The binder covers a largely helical face of DndE, a DNA sulfur modification protein from Aquificae. This surface combines hydrophobic patches with basic and polar side chains, and the 89-residue minibinder meets it mainly through its first and third helices and nearby loops.

Target sequence: MKFNRIILDKKISQKLFILKGRTGLTPNILCRFGLILSLKDPTVPDPKWYKQDGQELMRHVLLGDLDTILICLFKQRAYRDGVNLKDEKLLLELFRAHINRGAELLYNRIKNLSSIKELIDL

Starting binder: DDSDFRRAMAILILSALADLFPEAADAVLELIALAKARKKGKKSKKSKKKVEEFLRRLKELFKKYEKSNGVFDDKFLDQIERIAKSVGR

The two are predicted to dock like this:
């Protein structure tokens, strides 16, 4: 799957800014947590829910040294959802949807730094 | 405290892995239990090293998957389970 950056929905970028204030974690770290929550959520996020009018995240900043692991987990989720893994346009659209939805799920669950530690104790 | 967030990320990755690769879930769930266990001193360091080694080997396995154009067959799924069992010992 090829891309150099993603652009988030403005409303999601605002939620990441609030989360940074609540947790002290940067948007890239928050998006990684959010992505995993989204991949575990049984529903499939709709790319049409999210505009591309907010924060830009370069791939190497977003994924860091977890790039291979996170991309392969996403592809397996897409495969289990019936997505053709050769449809690179749809894969990128769904990846962006999972990042946006994941940040939203995280925002709804996390009130402070202690809430992040609760994710550890699942 | 930076280690707490890395531990949280590792546990969440393992949890998603168990959801997405049910054939390896039992072995991965044992690693999750190891990572969640509150231990001190040398036992905590050993548990951390086991989880880190699993993630390192998982990354190498996923790199091979990307080269093979990405359908996880039964042979590939068995390798995830084997890595989890090997590291958990």
């Amino acid at each position: 799957m090829k891309f150099n950056r993603i652009i988030l929905d403005k409303k999601i970028s605002q939620k990441l800014f609030i989360l940074k204030g609540r947790t002290g974690l940067t948007p890239n770290i928050l998006c990684r947590f959010g992505l995993i929550l989204s991949l575990k959520d049984p529903t499939v996020p709709d790319p049409k829910w999210y505009k591309q009018d907010g924060q830009e995240l370069m791939r190497h900043v977003l994924l860091g040294d977890l790039d291979t692991i996170l991309i392969c987990l996403f592809k397996q989720r897409a495969y289990r959802d019936g997505v053709n893994l050769k449809d690179e346009k749809l894969l990128l659209e769904l990846f962006r949807a999972h990042i946006n939805r994941g940040a939203e799920l995280l925002y709804n669950r996390i009130k402070n730094l202690s809430s992040i530690k609760e994710l550890i104790d699942l | 405290d930076d280690s707490d967030f890395r531990r949280a990320m590792a546990i969440l990755i393992l949890s998603a892995l168990a959801d997405l690769f049910p054939e390896a879930a039992d072995a991965v769930l044992e690693l999750i239990a190891l990572a969640k266990a509150r231990k001190k001193g040398k036992k905590s360091k050993k548990s951390k090293k086991k989880v880190e080694e699993f993630l390192r080997r998982l990354k190498e396995l996923f790199k091979k998957y990307e080269k093979s154009n990405g359908v996880f067959d039964d042979k590939f799924l068995d390798q995830i389970e084997r890595i989890a069992k090997s590291v958990g010992r």

Binder helix 1 lies across target F33, I36, L66 and I120 and reaches K40, while helix 3 rests on target T68, I69 and C72. All structures and binding outcomes here come from a prediction model, not from measurement. Each candidate carries one or more binder mutations and is compared with the parent, the best design up to that point.

## Candidate 1: K48→L

Binder K48, in helix 3, has no lasting contact with the target. With leucine there, the candidate ranks higher and becomes the parent. L48 also stays clear of the target, while binder L20 gains packing on target Q76 and binder I13 loses target I69. These contacts do not explain the gain; leucine may steady a lysine-rich stretch of helix.

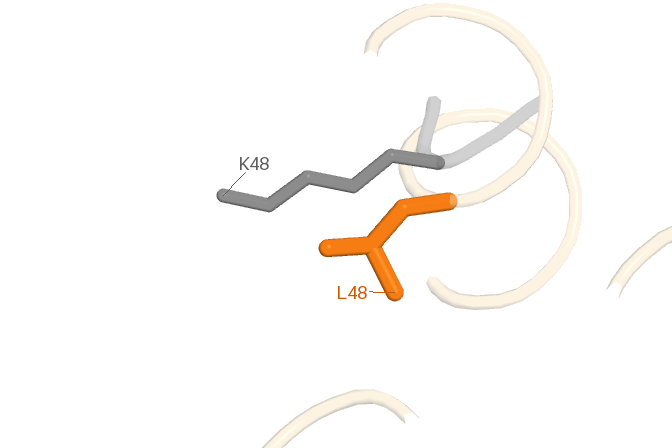
K48→L has no target residue near enough to draw; close-ups show old side chains in gray, new ones in orange and target residues in blue. Dashes in these pictures mark polar contacts in a single prediction; the description keeps to bonds found in a majority of the models.

## Candidate 2: A8→T

In helix 1, binder A8 rests against target F33. Threonine leaves the ranking about level, and the parent stays. T8 reaches target I116 and I120 as well, and binder K36 meets I120. There seems to be room for a larger side chain, but little reward for filling it.

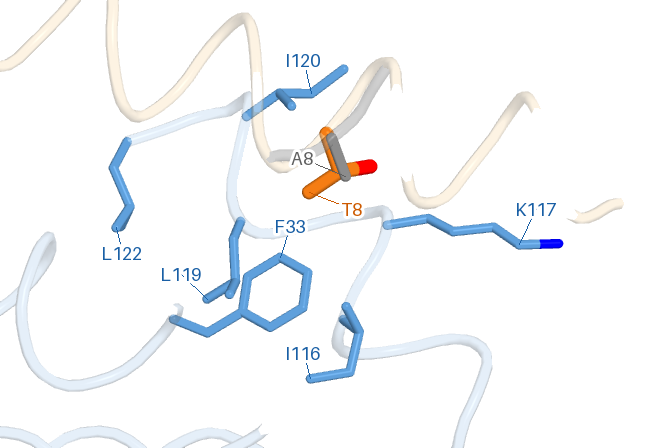
A8→T is shown with target F33, I116 and I120.

## Candidate 3: F21→Y and F62→M

Binder F21, in a loop, lies against target Q76, and binder F62 in helix 3 covers target I69 and C72. The double mutant is about as likely to bind as the parent, by the model, and is not kept. Both replacements retain their partners, though binder E66 leaves target C72. Flexible, nonpolar methionine can plausibly cover much the same patch as the ring.

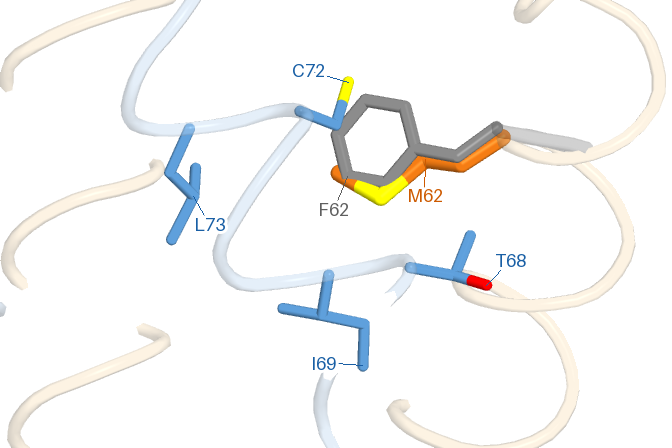
F62→M appears beside target T68, I69, C72 and L73.

## Candidate 4: G70→E and F72→P

Both binder positions lie in the loop after helix 3, where G70 has no stable target contact and F72 leans on target Q76. The candidate ranks higher, and both mutations pass into the new parent.

E70 only grazes target L85, and P72 only grazes Q76. Nearby, binder Y65 now packs on target C72 and K75 and hydrogen-bonds to K75 through its backbone, while binder E66 loses its packing on C72. Removing glycine and adding proline may stiffen the loop and seat Y65 better, although neither mutation can be credited alone.

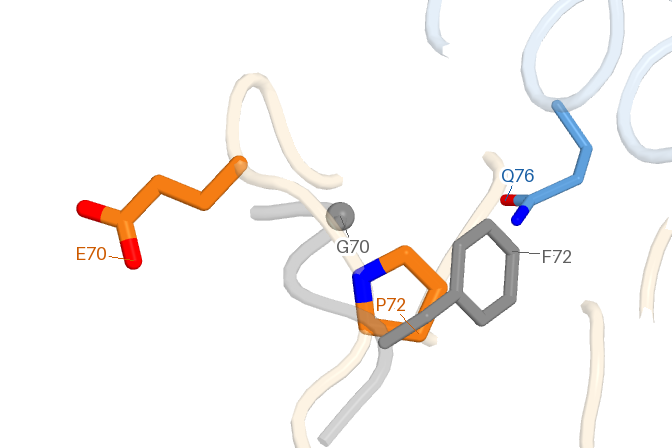
G70→E and F72→P are drawn with target Q76.

## Candidate 5: F21→Y and V71→T

Among the binder's loop residues, F21 touches target Q76 and V71 touches target Y79. This pair ranks lower and is dropped. Those contacts persist, and binder N69 gains a hydrogen bond to target K75, but binder Y65 loses its hold on target C72 and K75. Since F21→Y appeared in an earlier neutral pair, suspicion falls on the more polar threonine, though it is not tested alone.

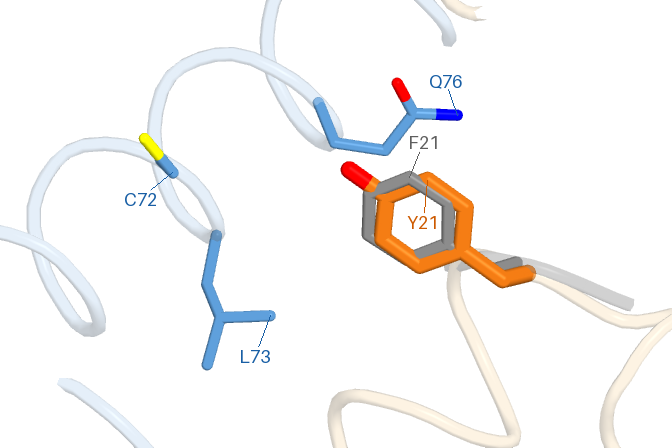
F21→Y is shown near target C72, L73 and Q76.

## Candidate 6: N69→V

Binder N69 sits in the loop after helix 3, against target K86. With valine, the design is far less likely to bind, by the model, and the parent stands.

V69 leaves K86 and merely brushes target C72 and Q76. The pose shifts: binder F5 trades target L113 and I116 for I29 and F33, and binder S15 loses its packing on target K40. A new salt bridge from binder E70 to target K75 evidently does not compensate. A branched, nonpolar side chain may suit neither the loop's shape nor its charged surroundings.

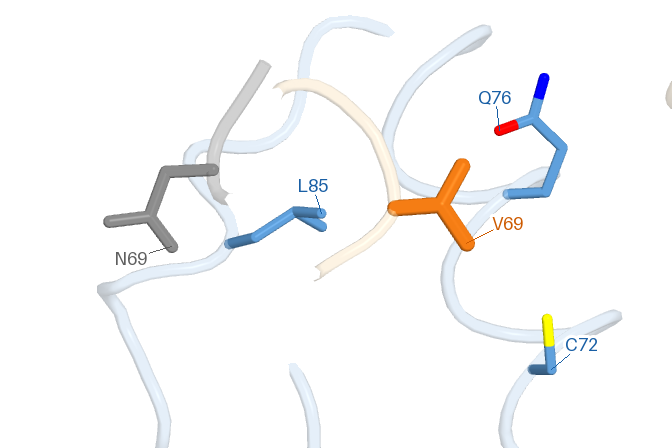
N69→V is shown with target C72, Q76 and L85, the old binder overlaid on the new pose.

## Candidate 7: M9→L

Binder M9, in helix 1, nestles against target R32, F33 and L66. Leucine makes no appreciable difference to the ranking and is not adopted. It touches the same residues, suggesting that methionine's particular shape is unnecessary.

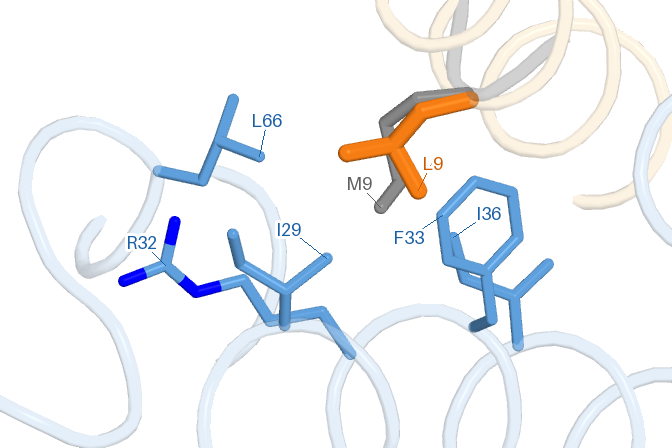
M9→L appears among target R32, F33, I36 and L66.

## Candidate 8: M9→Q and N69→Q

Glutamine replaces both binder M9, which contacts target R32, F33 and L66, and binder N69, which contacts target K86. The candidate ranks alongside the parent, which is retained. Q9 gives up R32, and binder F5 moves from target L113 and I116 to I29 and F33. Q69 keeps K86 and adds a hydrogen bond to target E88, so its amide may preserve what asparagine provides.

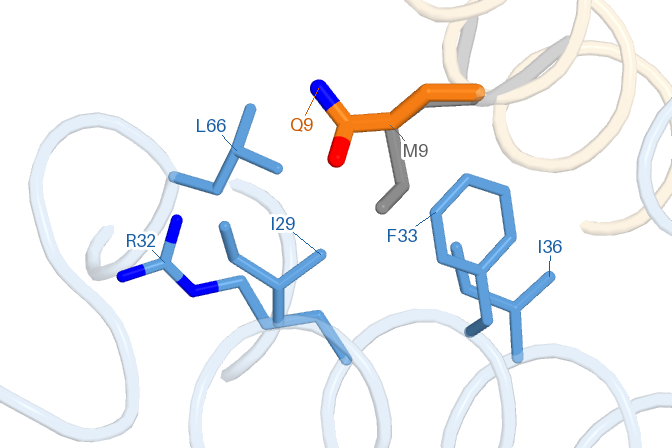
M9→Q is drawn with target R32, F33, I36 and L66.

## Candidate 9: K59→M and F62→M

Along helix 3, binder K59 lies on target T68 and I69, and binder F62 on I69 and C72. The methionine pair ranks lower and is set aside. M62 keeps its partners, but M59 loses T68, and binder Y65 loses packing on target K75 and L85 and a hydrogen bond to the target Q76 backbone. The helix may sit differently. F62→M was tolerated in an earlier pair, which hints at K59→M without isolating it.

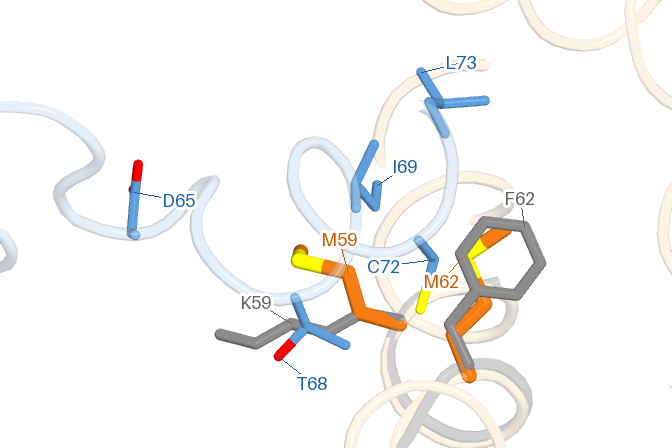
K59→M and F62→M are shown with target T68, I69 and C72.

## Candidate 10: L55→D and F62→I

Binder L55 and F62, both in helix 3, share target I69, and F62 also covers target C72. The result ranks far lower and is discarded. D55 has no lasting target contact, while I62 touches target T68, I69 and C72. Binder S15, K59 and Y65 lose packing on target K40, T68 and C72, respectively. Putting a charge beside hydrophobic I69 is a likely cost, but branched isoleucine may also disturb the helix.

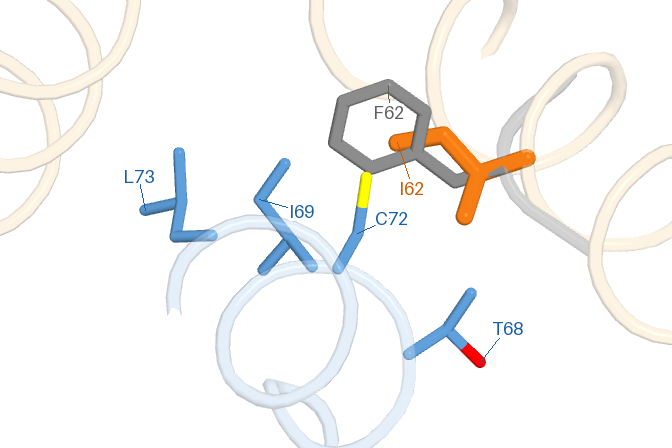
F62→I appears beside target T68, I69, C72 and L73.

## Candidate 11: N69→G

This mutation removes the side chain with which binder N69 meets target K86. By the model, the candidate is less likely to bind, so asparagine stays. G69 scarcely reaches target L85 and K86. Binder Y65 loses target L85 and its backbone hydrogen bond to target K75, and binder E66 loses its hydrogen bond to target T68. Without the amide, a looser loop may unsettle the end of helix 3.

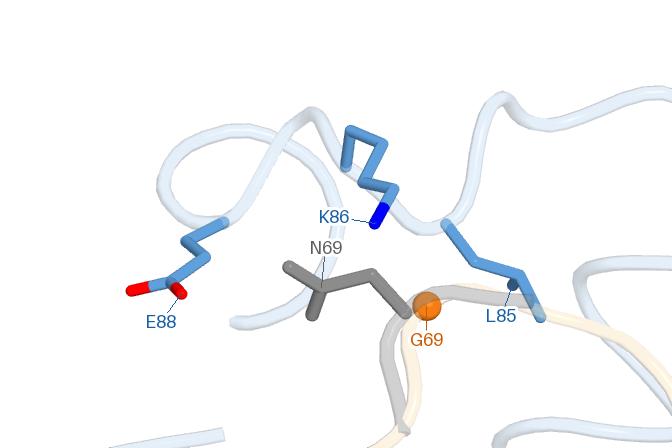
N69→G is drawn with target L85, K86 and E88.

## Candidate 12: F5→T

Near the start of helix 1, binder F5 lies on target L113 and I116. The threonine variant ranks about the same and is not carried forward. T5 touches target F33 instead, so the ring's hydrophobic contacts appear dispensable.

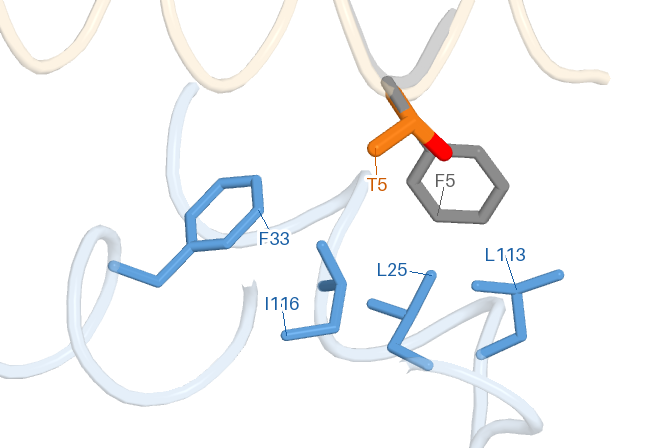
F5→T is shown with target L25, F33, L113 and I116.

## Candidate 13: M9→E

An acidic side chain replaces binder M9 against target R32, F33 and L66. The predicted likelihood of binding is essentially unchanged, and the parent remains. E9 keeps F33 and L66 but forms no salt bridge with R32. Its methylene groups may supply enough packing while the charge faces solvent.

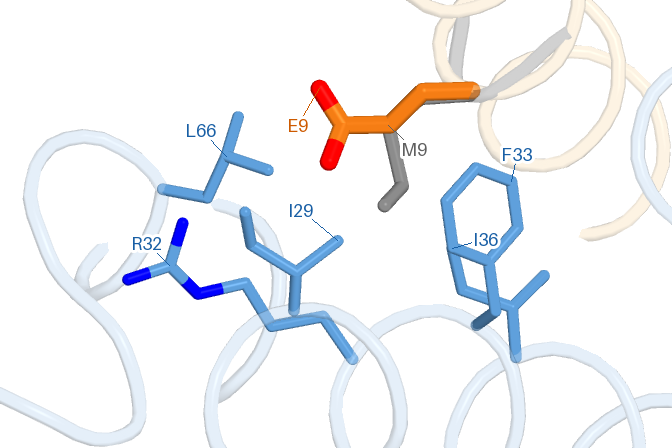
M9→E appears near target R32, F33 and L66.

## Candidate 14: N69→W and V71→Y

Aromatic residues replace binder N69, next to target K86, and binder V71, next to target Y79. The candidate ranks lower and is not kept. Y71 retains Y79, while W69 leaves K86, spreads over target C72, K75, Q76 and L85, and hydrogen-bonds to Q76. Binder Y65 loses C72 and K75. Tryptophan seems to compete for the surface that Y65 occupies, though V71→Y may contribute.

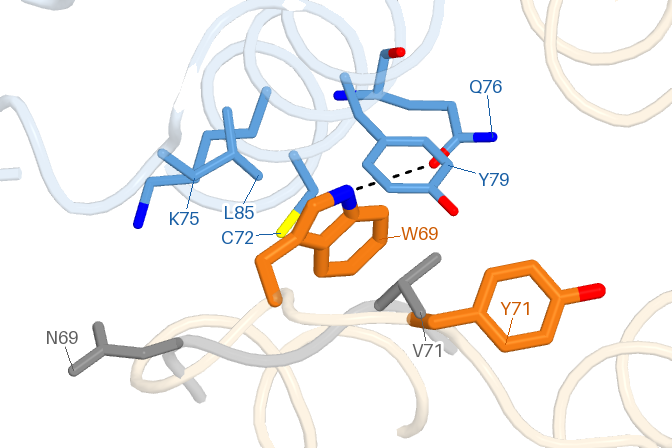
N69→W and V71→Y are shown with target C72, K75, Q76, Y79 and L85, the old binder overlaid on the new pose.

## Candidate 15: I13→L

Binder I13, midway along helix 1, contacts target I36 and L66. Its isomer leucine ranks level with it, leaving the parent in place. The contacts are the same, and this hydrophobic patch apparently accepts either branching pattern.

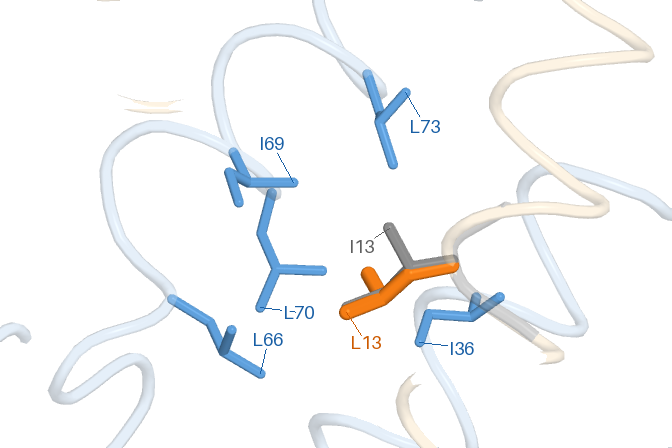
I13→L is drawn with target I36, L66, I69 and L73.

## Candidate 16: E66→I

At the end of helix 3, binder E66 forms a salt bridge with target R59 and packs on and hydrogen-bonds to target T68, despite lying near acidic target D67. Its backbone bonds to target K75. Isoleucine makes the design less likely to bind, by the model, and glutamate stays.

I66 keeps the backbone bond and packs on target I71 and C72, but the side chain's polar interactions vanish. Binder Y65 also loses target K75 and its bond to the target Q76 backbone. The carboxylate probably anchors this helix end in a way that nonpolar packing cannot.

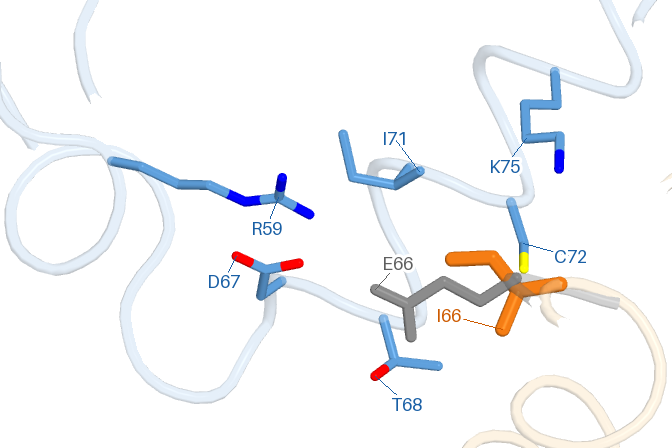
E66→I is shown with target R59, D67, T68, I71, C72 and K75.

## Candidate 17: M9→I

A branched side chain replaces binder M9 at target R32, F33 and L66. The ranking holds roughly steady, and the mutation is not retained. I9 exchanges R32 for target I36. Every residue tried here keeps F33 and L66, which may be all the position requires.

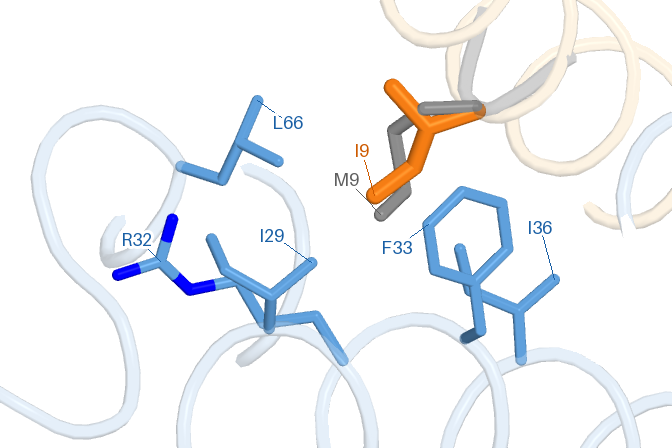
M9→I appears among target R32, F33, I36 and L66.

## Candidate 18: D4→E and L55→F

Binder D4 in helix 1 forms a salt bridge with target K117, and binder L55 in helix 3 touches target I69. Together, the mutations rank about even with the parent, which stays. Both interactions survive, presumably because one position remains acidic and the other hydrophobic.

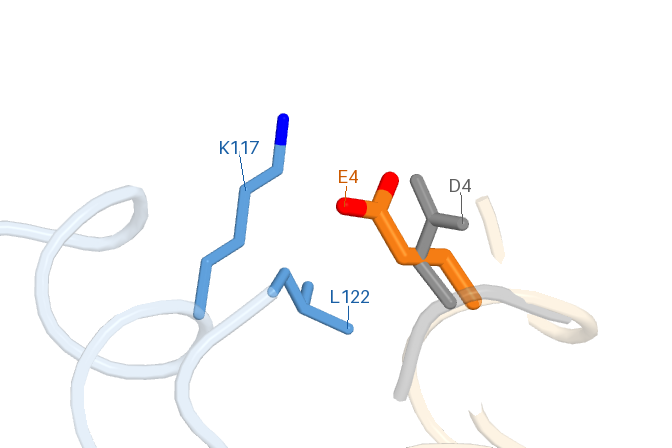
D4→E is drawn with target K117 and L122.

## What the target favors

The best design overall is candidate 4, which carries K48→L, G70→E and F72→P. It ranks higher than the starting binder, and its interface is predicted with confidence.

Final binder: DDSDFRRAMAILILSALADLFPEAADAVLELIALAKARKKGKKSKKSLKKVEEFLRRLKELFKKYEKSNEVPDDKFLDQIERIAKSVGR

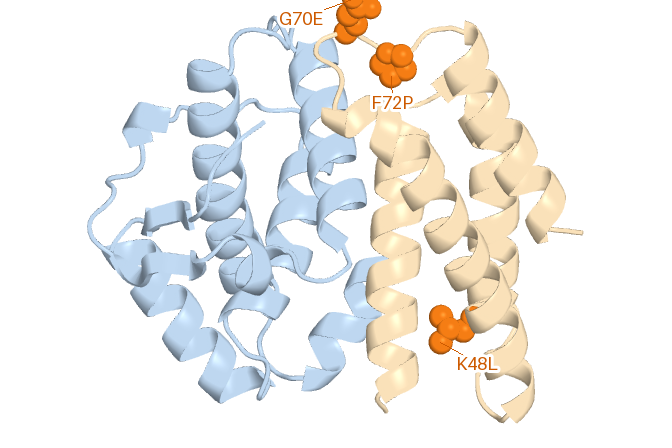
The final complex shows the target in pale blue, the binder in pale orange and the side chains changed from the start as orange spheres.

In the predictions, helix 1 supplies a broad hydrophobic contact, with binder L12 on target F33, I36 and L119, and binder L20 on target L73. Binder D4 and D19 pair with target K117 and K40. Of these binder positions, only 4 is varied, so their importance is inferred from the structure. Positions 5, 8, 9 and 13 accept the substitutions tried without benefit.

The predictions are more selective around helix 3 and the following loop. They favor hydrophobic binder residues at 55 and 62 over target I69, glutamate at 66 facing target R59 and T68, and an amide at 69 beside target K86. They also favor leucine at 48 and the E70 and P72 pair, and give reason to retain K59 and V71. Binder Y65 appears central, lying against target C72, K75, Q76 and L85: most lower-ranked candidates lose part of that contact. The changes to avoid are those that displace Y65, remove the acid at 66, put valine or glycine at 69 or, less certainly, place a charge at 55.